Target, a DUF4440 domain-containing protein from Alphaproteobacteria: MTTKREILDLERKFWTTMAGGEHQQSAGLLTSKAAMTGPMGTHTFSPSEYIKMSEGSSFSIENWAMSEEDVFFPTPDSAVCIYRVKQSVKNGGKTEKMDTMDTSVWVRDGDGWKCALHTEMPNQTH

Starting minibinder, 73 residues: SRDYVSLVSYVKYGGAFLFFHLPVRRDASREEVRRAAEELIRRIRERFGGSYPESVLDEIAKKVRERVEEYLS

Here is the predicted structure of the unmutated complex.
Amino acid sequence: MTTKREILDLERKFWTTMAGGEHQQSAGLLTSKAAMTGPMGTHTFSPSEYIKMSEGSSFSIENWAMSEEDVFFPTPDSAVCIYRVKQSVKNGGKTEKMDTMDTSVWVRDGDGWKCALHTEMPNQTH
Amino acid sequence: SRDYVSLVSYVKYGGAFLFFHLPVRRDASREEVRRAAEELIRRIRERFGGSYPESVLDEIAKKVRERVEEYLS
């Protein structure tokens, strides 16, 4: 059976490939219809749409660190991953700090798992 | 609704996309659409100015305006 550690490794793989600009690899971890929700709205997209949206980015992630991680399995075929993440984001010569509370939903896809939903909310107490 | 189209724009900032939906009436004039875009930008700056750097808010404004001009072209 899939463990909490295996889901966290997948979440970290997504962050690693996303921060590294490896958008094809990041998209490979998504369900065929995925969603992202933030404080300003939600949208659904395919893996190919994710790649296209990512290629136009003016911002890049320099560093990221997860903490306060938890994973639970509402069913054998679904996983909810929650964590805090602190990141440094570069825009030109400036670095900005972010501190957010994130959630991902992973669903079983054959022998592996794919991410169906990611949410990210600013942690305003920082 | 059948009377509206939703113009979606986005900014990737950090681990997520920030998505912005601008509903416009299908029969809206070019001026009405542009005015709606500027109102959306103003509301985003007002509500999120403390949560995001000015560079992010500027990029949001740019993307909203670009999406509107694409729609109007």
């Amino acid at each position: 059976m899939t463990t909490k550690r295996e889901i966290l490794d997948l979440e970290r793989k997504f962050w690693t490939t996303m921060a590294g600009g490896e958008h094809q690899q990041s998209a490979g971890l998504l369900t065929s219809k995925a969603a992202m929700t933030g404080p300003m709205g939600t949208h659904t997209f395919s893996p190919s749409e994710y790649i296209k949206m990512s290629e136009g980015s003016s911002f890049s992630i320099e560093n990221w660190a997860m903490s306060e991680e938890d994973v639970f399995f509402p069913t054998p075929d679904s996983a909810v991953c929650i964590y805090r993440v602190k990141q440094s984001v570069k825009n030109g010569g400036k670095t900005e700090k972010m501190d957010t509370m994130d959630t991902s939903v992973w669903v079983r896809d054959g022998d592996g798992w794919k991410c169906a939903l990611h949410t990210e909310m600013p942690n305003q107490t920082h | 609704s059948r009377d509206y189209v939703s113009l979606v724009s986005y900014v990737k900032y950090g681990g997520a996309f920030l998505f912005f939906h601008l509903p416009v009436r299908r029969d809206a004039s070019r001026e009405e659409v542009r005015r709606a875009a500027e109102e959306l930008i103003r509301r985003i700056r007002e509500r999120f100015g403390g949560s995001y750097p000015e560079s992010v808010l500027d990029e949001i404004a740019k993307k909203v305006r670009e999406r509107v001009e694409e729609y109007l072209s």

The site is rich in methionine. Target Met36, His43, Phe45 and Met53 surround Phe19 on the binder's second strand, while the binder's first strand reaches target Ser54, Phe59, Val89 and Met98. A target loop bearing Pro39 and Met40 meets the binder's first helix.

Every structure and binding outcome here is computed, and none is measured. Each step makes one or more swaps in the baseline, the best binder so far.

## Step 1: S55M

Problem: What is the verdict on S55M, in the binder's second helix?

Solution: Detrimental, by prediction. Binder Ser55 hydrogen-bonds to target Asn91. Methionine lacks the hydroxyl and finds no lasting partner, and the binder settles in a different pose. The polar link may help position the starting design, which remains the baseline.

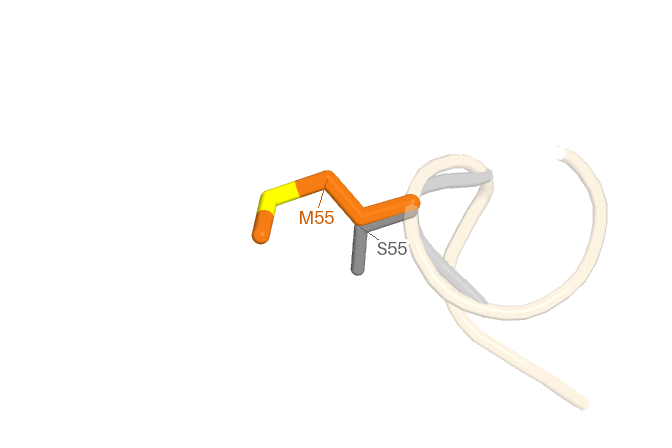
S55M, with the old binder overlaid on the new pose, the old side chain gray and the new one orange; target residues, blue in other close-ups, are too distant to appear. In every panel, a dashed line is a polar contact in that particular model; some don't hold up in repeat predictions, and the text doesn't count them.

## Step 2: F19L

Problem: Is F19L, in the second strand, likely to strengthen binding?

Solution: No, it is predicted to weaken it greatly, and is dropped. Binder Phe19 nestles among target Met36, His43, Phe45 and Met53. With leucine, no reliable pose emerges. A smaller, branched side chain probably cannot cover this patch as the flat ring does.

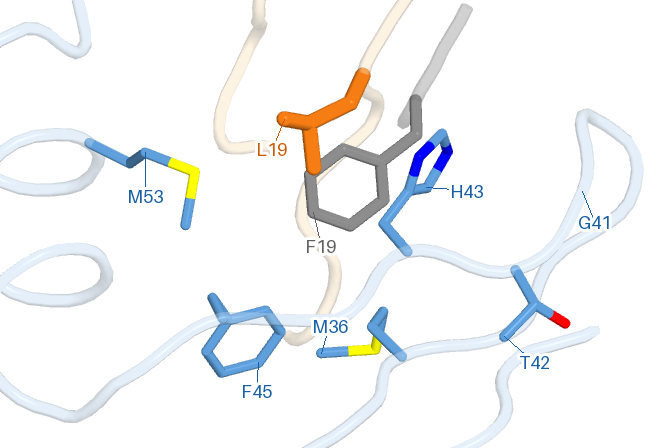
F19L beside target Met36, His43, Phe45 and Met53.

## Step 3: F20D

Problem: Would F20D, in the second strand, make the binder bind any differently from the baseline?

Solution: Yes, far more weakly in the prediction, so Phe20 stays. Its ring rests on target Met40, whereas the aspartate variant cannot be placed with confidence. A negative charge may be costly beside that nonpolar side chain.

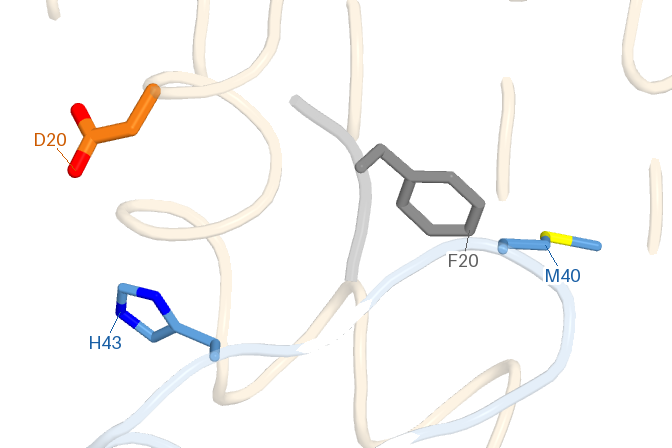
F20D overlaid on the earlier pose, with target Met40 and His43.

## Step 4: F17L/L18F/F48Y

Problem: What is the verdict on F17L/L18F/F48Y, spanning the second strand and first helix?

Solution: Beneficial, as modelled, and this becomes the baseline. Binder Leu17 keeps target Met36 and Met53, trading Tyr50 and Ser54 for Phe45. Binder Phe18 leans on target Met40, which leucine only grazes. Binder Tyr48 preserves the packing against target Pro39 and Met40, and its hydroxyl allows a hydrogen bond to the Pro39 backbone.

Elsewhere, binder Lys12 exchanges target Met18 for Tyr50 and Ser57, while binder Val11 and Ala16 lose their packing against target Phe59 and Glu120, respectively. A closer fit around the Met40 loop is a plausible benefit, but no swap can be credited alone.

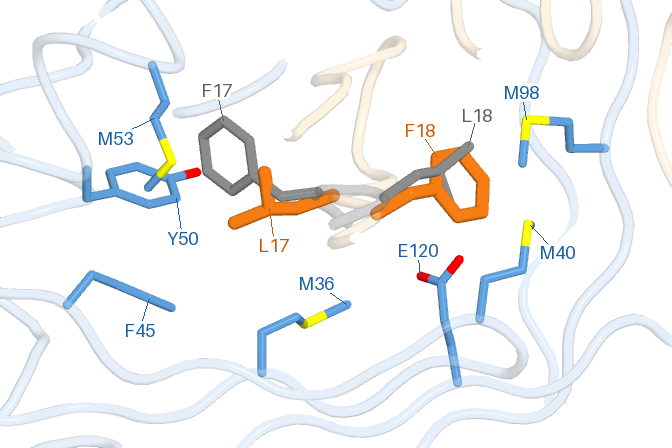
F17L and L18F among target Met36, Met40, Phe45, Tyr50 and Met53.

## Step 5: F20P

Problem: Is F20P, in the second strand, likely to strengthen binding?

Solution: No, it is predicted to be about neutral, and is not adopted. Proline only brushes target Met40. Binder Tyr52 also loses Met40, and binder Leu17 shifts from target Phe45 and Met53 to Tyr50, but binder Tyr10 gains packing and a hydrogen bond with target His43. The ring at position 20 thus seems dispensable, suggesting that aspartate's trouble is its charge.

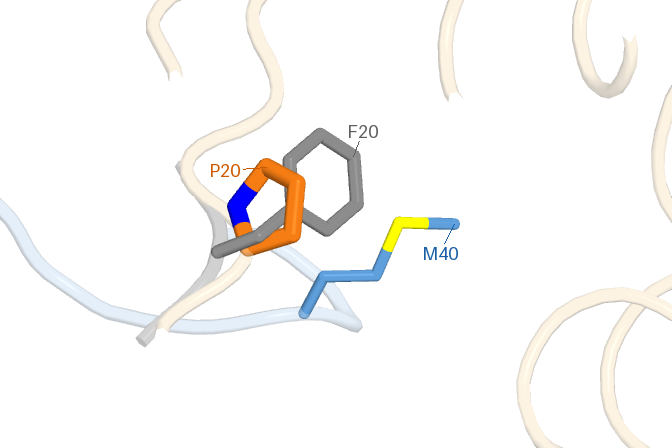
F20P next to target Met40.

## Step 6: L17M/P53L/E59F

Problem: Would L17M/P53L/E59F change binding relative to the baseline?

Solution: Yes, predicted binding is much weaker, and all three swaps are discarded. In the baseline, strand residue Leu17 meets target Met36, Phe45 and Met53, the binder's loop residue Pro53 meets target Glu96 and Met98, and its helix residue Glu59 meets target Phe59. The variant has no dependable pose, so the contacts cannot single out a cause.

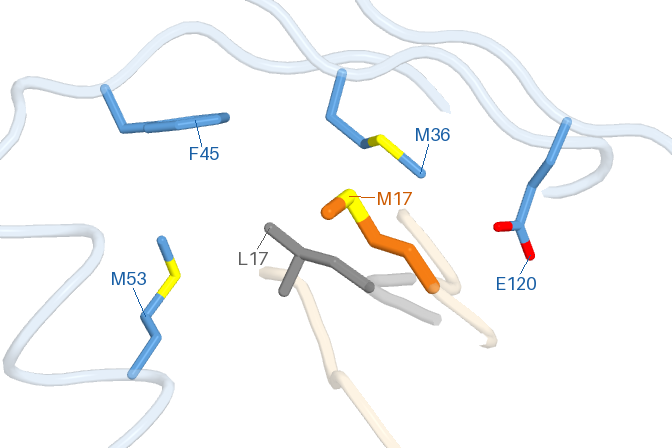
L17M overlaid on the earlier pose, with target Met36, Phe45, Met53 and Glu120.

## Step 7: K12W

Problem: What is the verdict on K12W, in the first strand?

Solution: Strongly detrimental in the prediction, so Lys12 stays. The lysine lies along target Tyr50, Met53, Ser54 and Ser57, and its backbone hydrogen-bonds to Ser57. Tryptophan leaves the binder's placement uncertain, perhaps because its rigid double ring cannot follow the path of a slender, flexible chain.

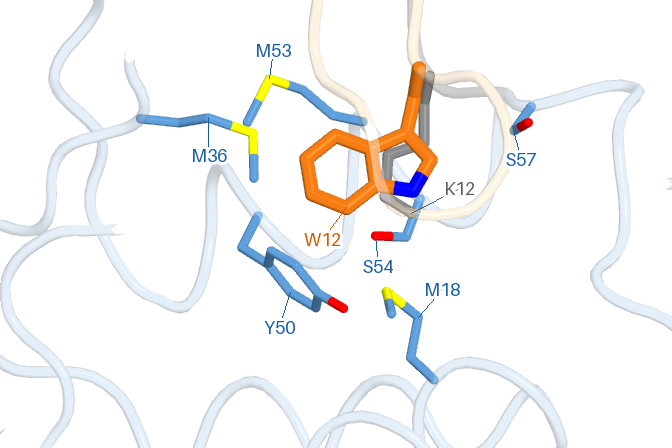
K12W near target Tyr50, Met53, Ser54 and Ser57.

## Step 8: H21Y

Problem: Is H21Y, in the second strand, likely to strengthen binding?

Solution: No, it is expected to weaken it sharply, and is rejected. Binder His21 hydrogen-bonds to the backbone of target Thr42. Tyrosine instead bonds to and rests against target His43, which loses its contact with binder Val8. The bond to the target's backbone may align the strand in a way the new one cannot.

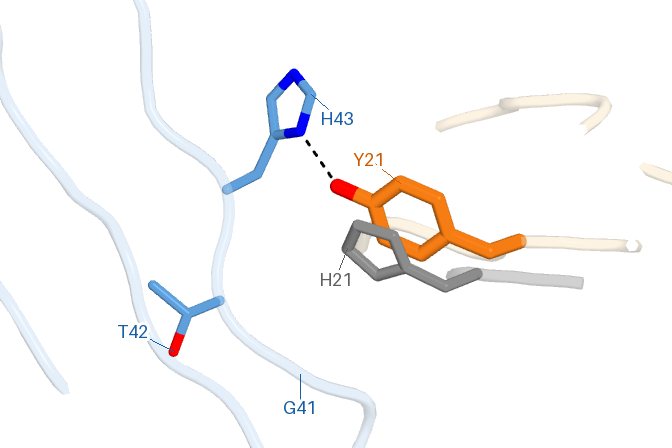
H21Y alongside target Gly41, Thr42 and His43.

## Step 9: V56L

Problem: Would V56L, in the second helix, make any difference to binding?

Solution: Yes, predicted binding is stronger, and the swap joins the baseline. Valine only skims target Met98, and leucine only skims Glu96 and Met98, so direct contact explains little.

The neighbours change more. Binder Tyr13 turns its packing against target Glu96 into a hydrogen bond, binder Leu17 gains target Tyr50, and binder Phe18 gains target Met98 as binder Ala16 loses it. The larger side chain may act by adjusting the binder's own packing.

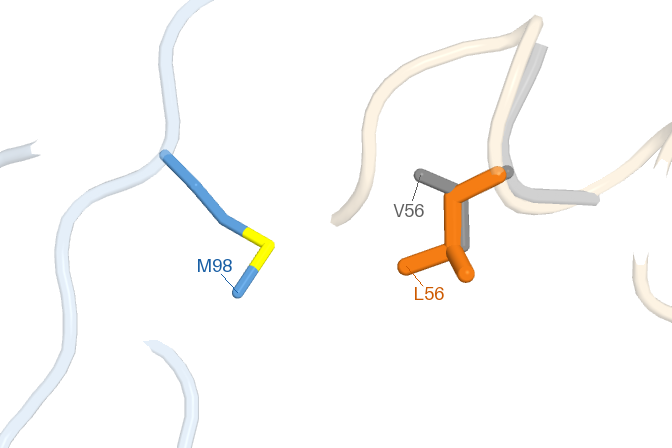
V56L with target Met98.

## Step 10: K12H

Problem: What is the verdict on K12H, in the first strand?

Solution: Detrimental, as computed, and the baseline stands. Histidine keeps the backbone bond to target Ser57 and adds a hydrogen bond to Ser54, but gives up packing against Tyr50 and Ser57. Binder Leu17 also loses its backbone bond to target Glu120. Together with K12W, this suggests that lysine's flexible reach suits the spot better than a ring.

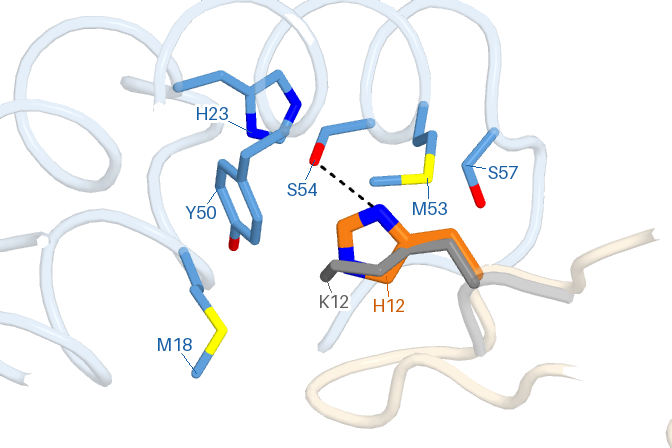
K12H amid target Tyr50, Met53, Ser54 and Ser57.

## Step 11: Y10I

Problem: Is Y10I, in the first strand, likely to strengthen binding?

Solution: No, a large loss is predicted, so Tyr10 remains. Both side chains touch target Met53, and the differences lie elsewhere. Binder Phe18 loses target Met40, while target Pro39 loses its hydrogen bond from binder Tyr48 and its packing with binder Tyr52. The aromatic ring may help seat the binder against that loop.

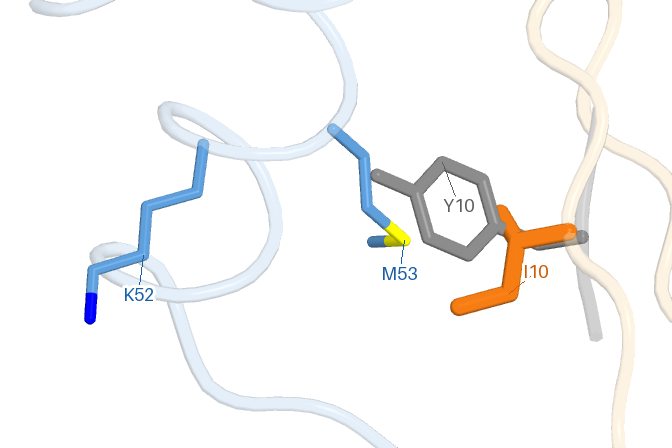
Y10I beside target Lys52 and Met53.

## Step 12: G14M/Y48W/S51M

Problem: Would G14M/Y48W/S51M bind any differently from the baseline?

Solution: Yes, far more weakly by prediction, and it is set aside. In the baseline, loop residue Gly14 shares a backbone hydrogen bond with target Phe59, binder Tyr48 bonds to target Pro39, and binder Ser51 touches target Pro122. All three swaps add bulk, and no convincing pose results. Crowding is plausible, though its source is unresolved.

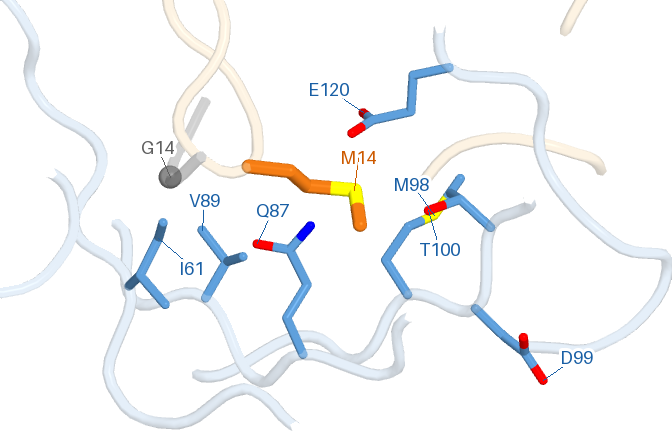
G14M near target Ile61, Gln87, Val89 and Met98.

## Step 13: F19Y

Problem: What is the verdict on F19Y, which adds a hydroxyl to a second-strand ring?

Solution: Severely detrimental, as modelled, so Phe19 is kept. Tyrosine retains target His43, Phe45 and Met53 but loses Met36. Binder Val8, Leu17 and Tyr52 also part from target His43, Tyr50 and Met98, respectively. The hydroxyl probably fits poorly in this largely nonpolar patch.

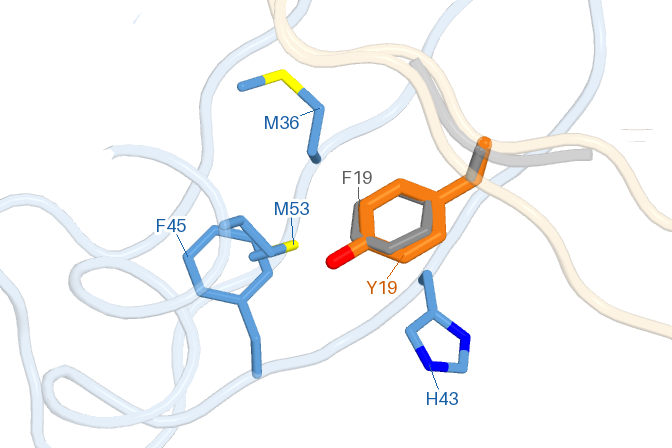
F19Y among target Met36, His43, Phe45 and Met53.

## Step 14: G14Q

Problem: Is G14Q, in the loop between the binder's strands, likely to strengthen binding?

Solution: No, predicted binding falls steeply, and glycine stays. The backbone bond to target Phe59 disappears, the pose changes, and glutamine merely grazes target Pro122. The turn may need glycine's small size or unusual backbone angles, which would also fit the result of the step containing G14M.

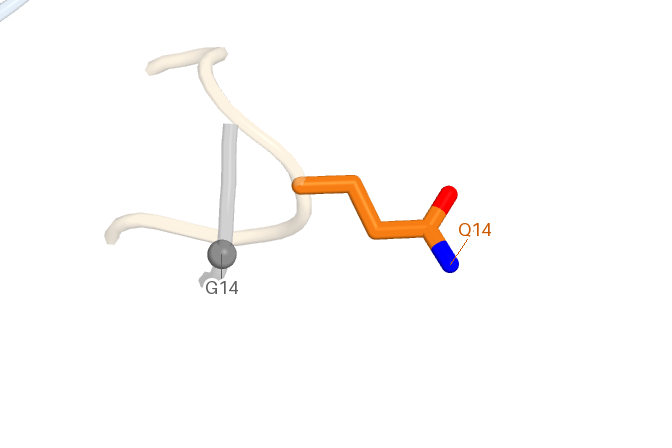
G14Q, with the old binder overlaid on the new pose and no target residue near enough to show.

## Step 15: Y10W/A16G/I44E

Problem: Would Y10W/A16G/I44E, across both strands and the first helix, alter binding?

Solution: Yes, it is predicted to be weaker, and the baseline holds. Binder Trp10 still meets target Met53, and position 16 makes only glancing contact either way. Binder Glu44 hardly reaches target Met40, against which isoleucine packs, and binder Phe18 loses Met40 too. Target Glu120 gains a hydrogen bond from binder Tyr52 but loses the one from binder Leu17. Charge near Met40 may again be unwelcome, although these swaps are not separated.

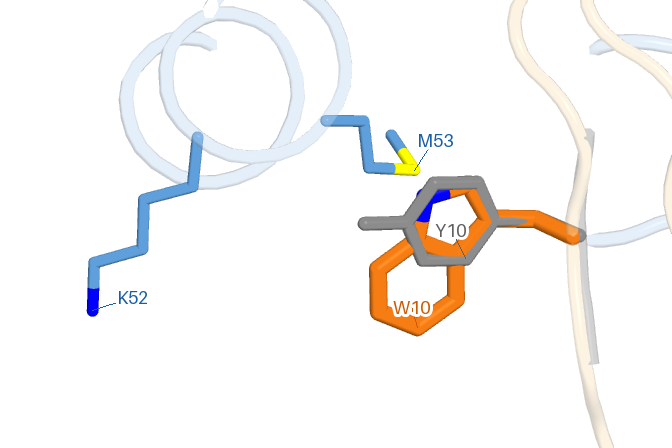
Y10W next to target Lys52 and Met53.

## Step 16: Y13I

Problem: What is the verdict on Y13I, in the first strand?

Solution: Highly detrimental by prediction, so Tyr13 stays. Isoleucine still touches target Phe59, Val89 and Met98, but its side chain cannot hydrogen-bond to Glu96. The backbone bonds from binder Gly14 to target Phe59 and from binder Leu17 to target Glu120 also vanish. New packing by binder Ala16, Phe18 and Ser55 apparently cannot compensate.

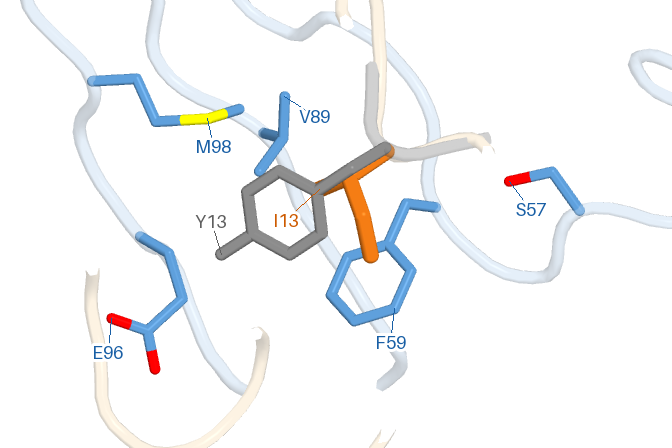
Y13I with target Phe59, Val89, Glu96 and Met98.

## Step 17: H21Y/Y48F/P53E

Problem: Is H21Y/Y48F/P53E likely to strengthen binding?

Solution: No, computed binding is much weaker, and the swaps are dropped. The pose changes, with binder Tyr21 lying against target His43 and Met53 and no longer bonding to Thr42. Binder Phe48 keeps target Met40 but loses Pro39, and binder Glu53 gives up proline's contacts with target Glu96 and Met98. H21Y is harmful alone and may contribute, but the others' shares are unknown.

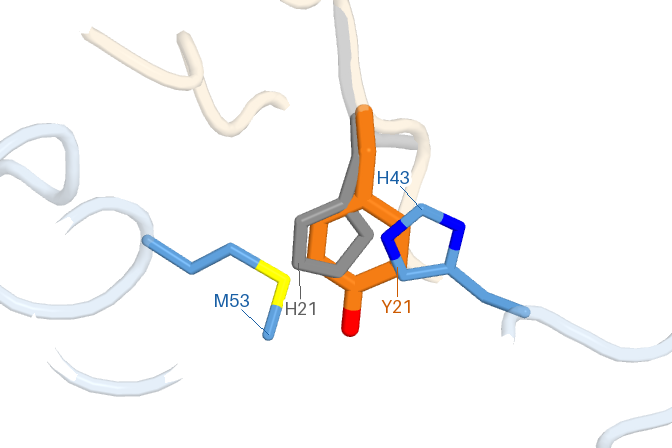
H21Y near target His43 and Met53, with the old binder overlaid on the new pose.

## Step 18: F19W

Problem: Would F19W, in the second strand, leave binding any different from the baseline?

Solution: Yes, weaker in the prediction, so it is not kept. Tryptophan holds target Met36, His43 and Met53 but trades Phe45 for Thr42. Binder Tyr13 loses its bond to target Glu96, and binder Leu17 loses target Tyr50. The penalty is milder than for leucine or tyrosine, suggesting that a broad, mostly nonpolar ring suits this patch, with phenylalanine the closest fit.

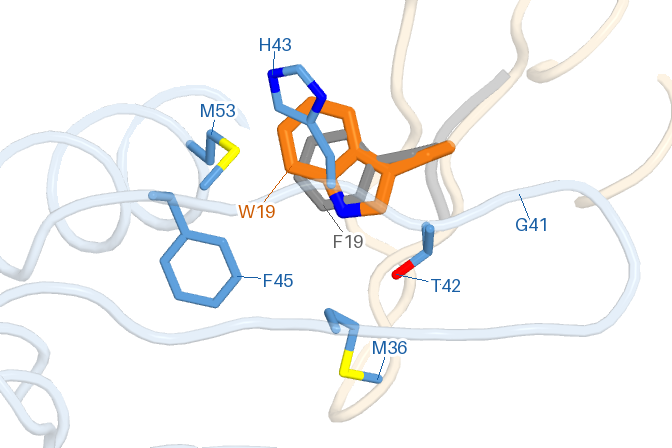
F19W amid target Met36, Thr42, His43, Phe45 and Met53.

## The resulting design

The best design carries F17L/L18F/F48Y/V56L. Its modelled interface is confident, and it is predicted to bind far better than the starting binder.

Final sequence: SRDYVSLVSYVKYGGALFFFHLPVRRDASREEVRRAAEELIRRIRERYGGSYPESLLDEIAKKVRERVEEYLS

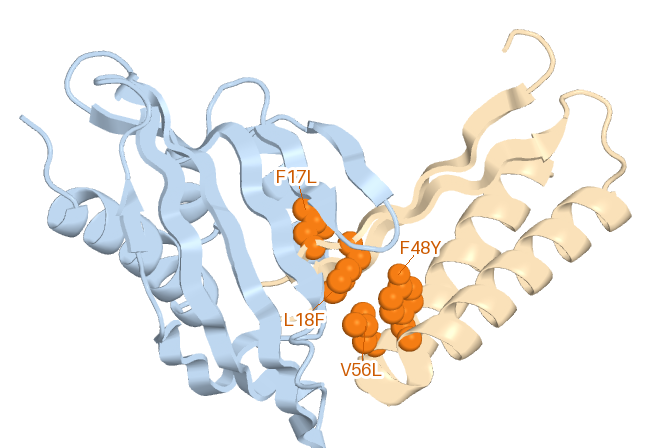
The whole final complex, with the target pale blue, the binder pale orange and the side chains changed by F17L/L18F/F48Y/V56L as orange spheres.

## What this target wants

The predictions favor phenylalanine at binder position 19, against target Met36, His43, Phe45 and Met53. They also favor binder Leu17, Phe18 and Tyr48 as a set, with leucine sharing that patch and the rings meeting the target's Pro39 and Met40 loop. Leucine at binder position 56 appears to help indirectly.

Elsewhere on the binder, they favor aromatic Tyr10 over target Met53, flexible Lys12 along target Tyr50, Ser54 and Ser57, and Tyr13 for both packing and a hydrogen bond to target Glu96. Binder Gly14 and His21 supply bonds to the target's backbone.

They argue against rings at binder position 12, isoleucine at 10 or 13, bulk at 14, methionine at 55, tyrosine at 21, a resized or hydroxylated side chain at 19, and probably negative charge beside target Met40.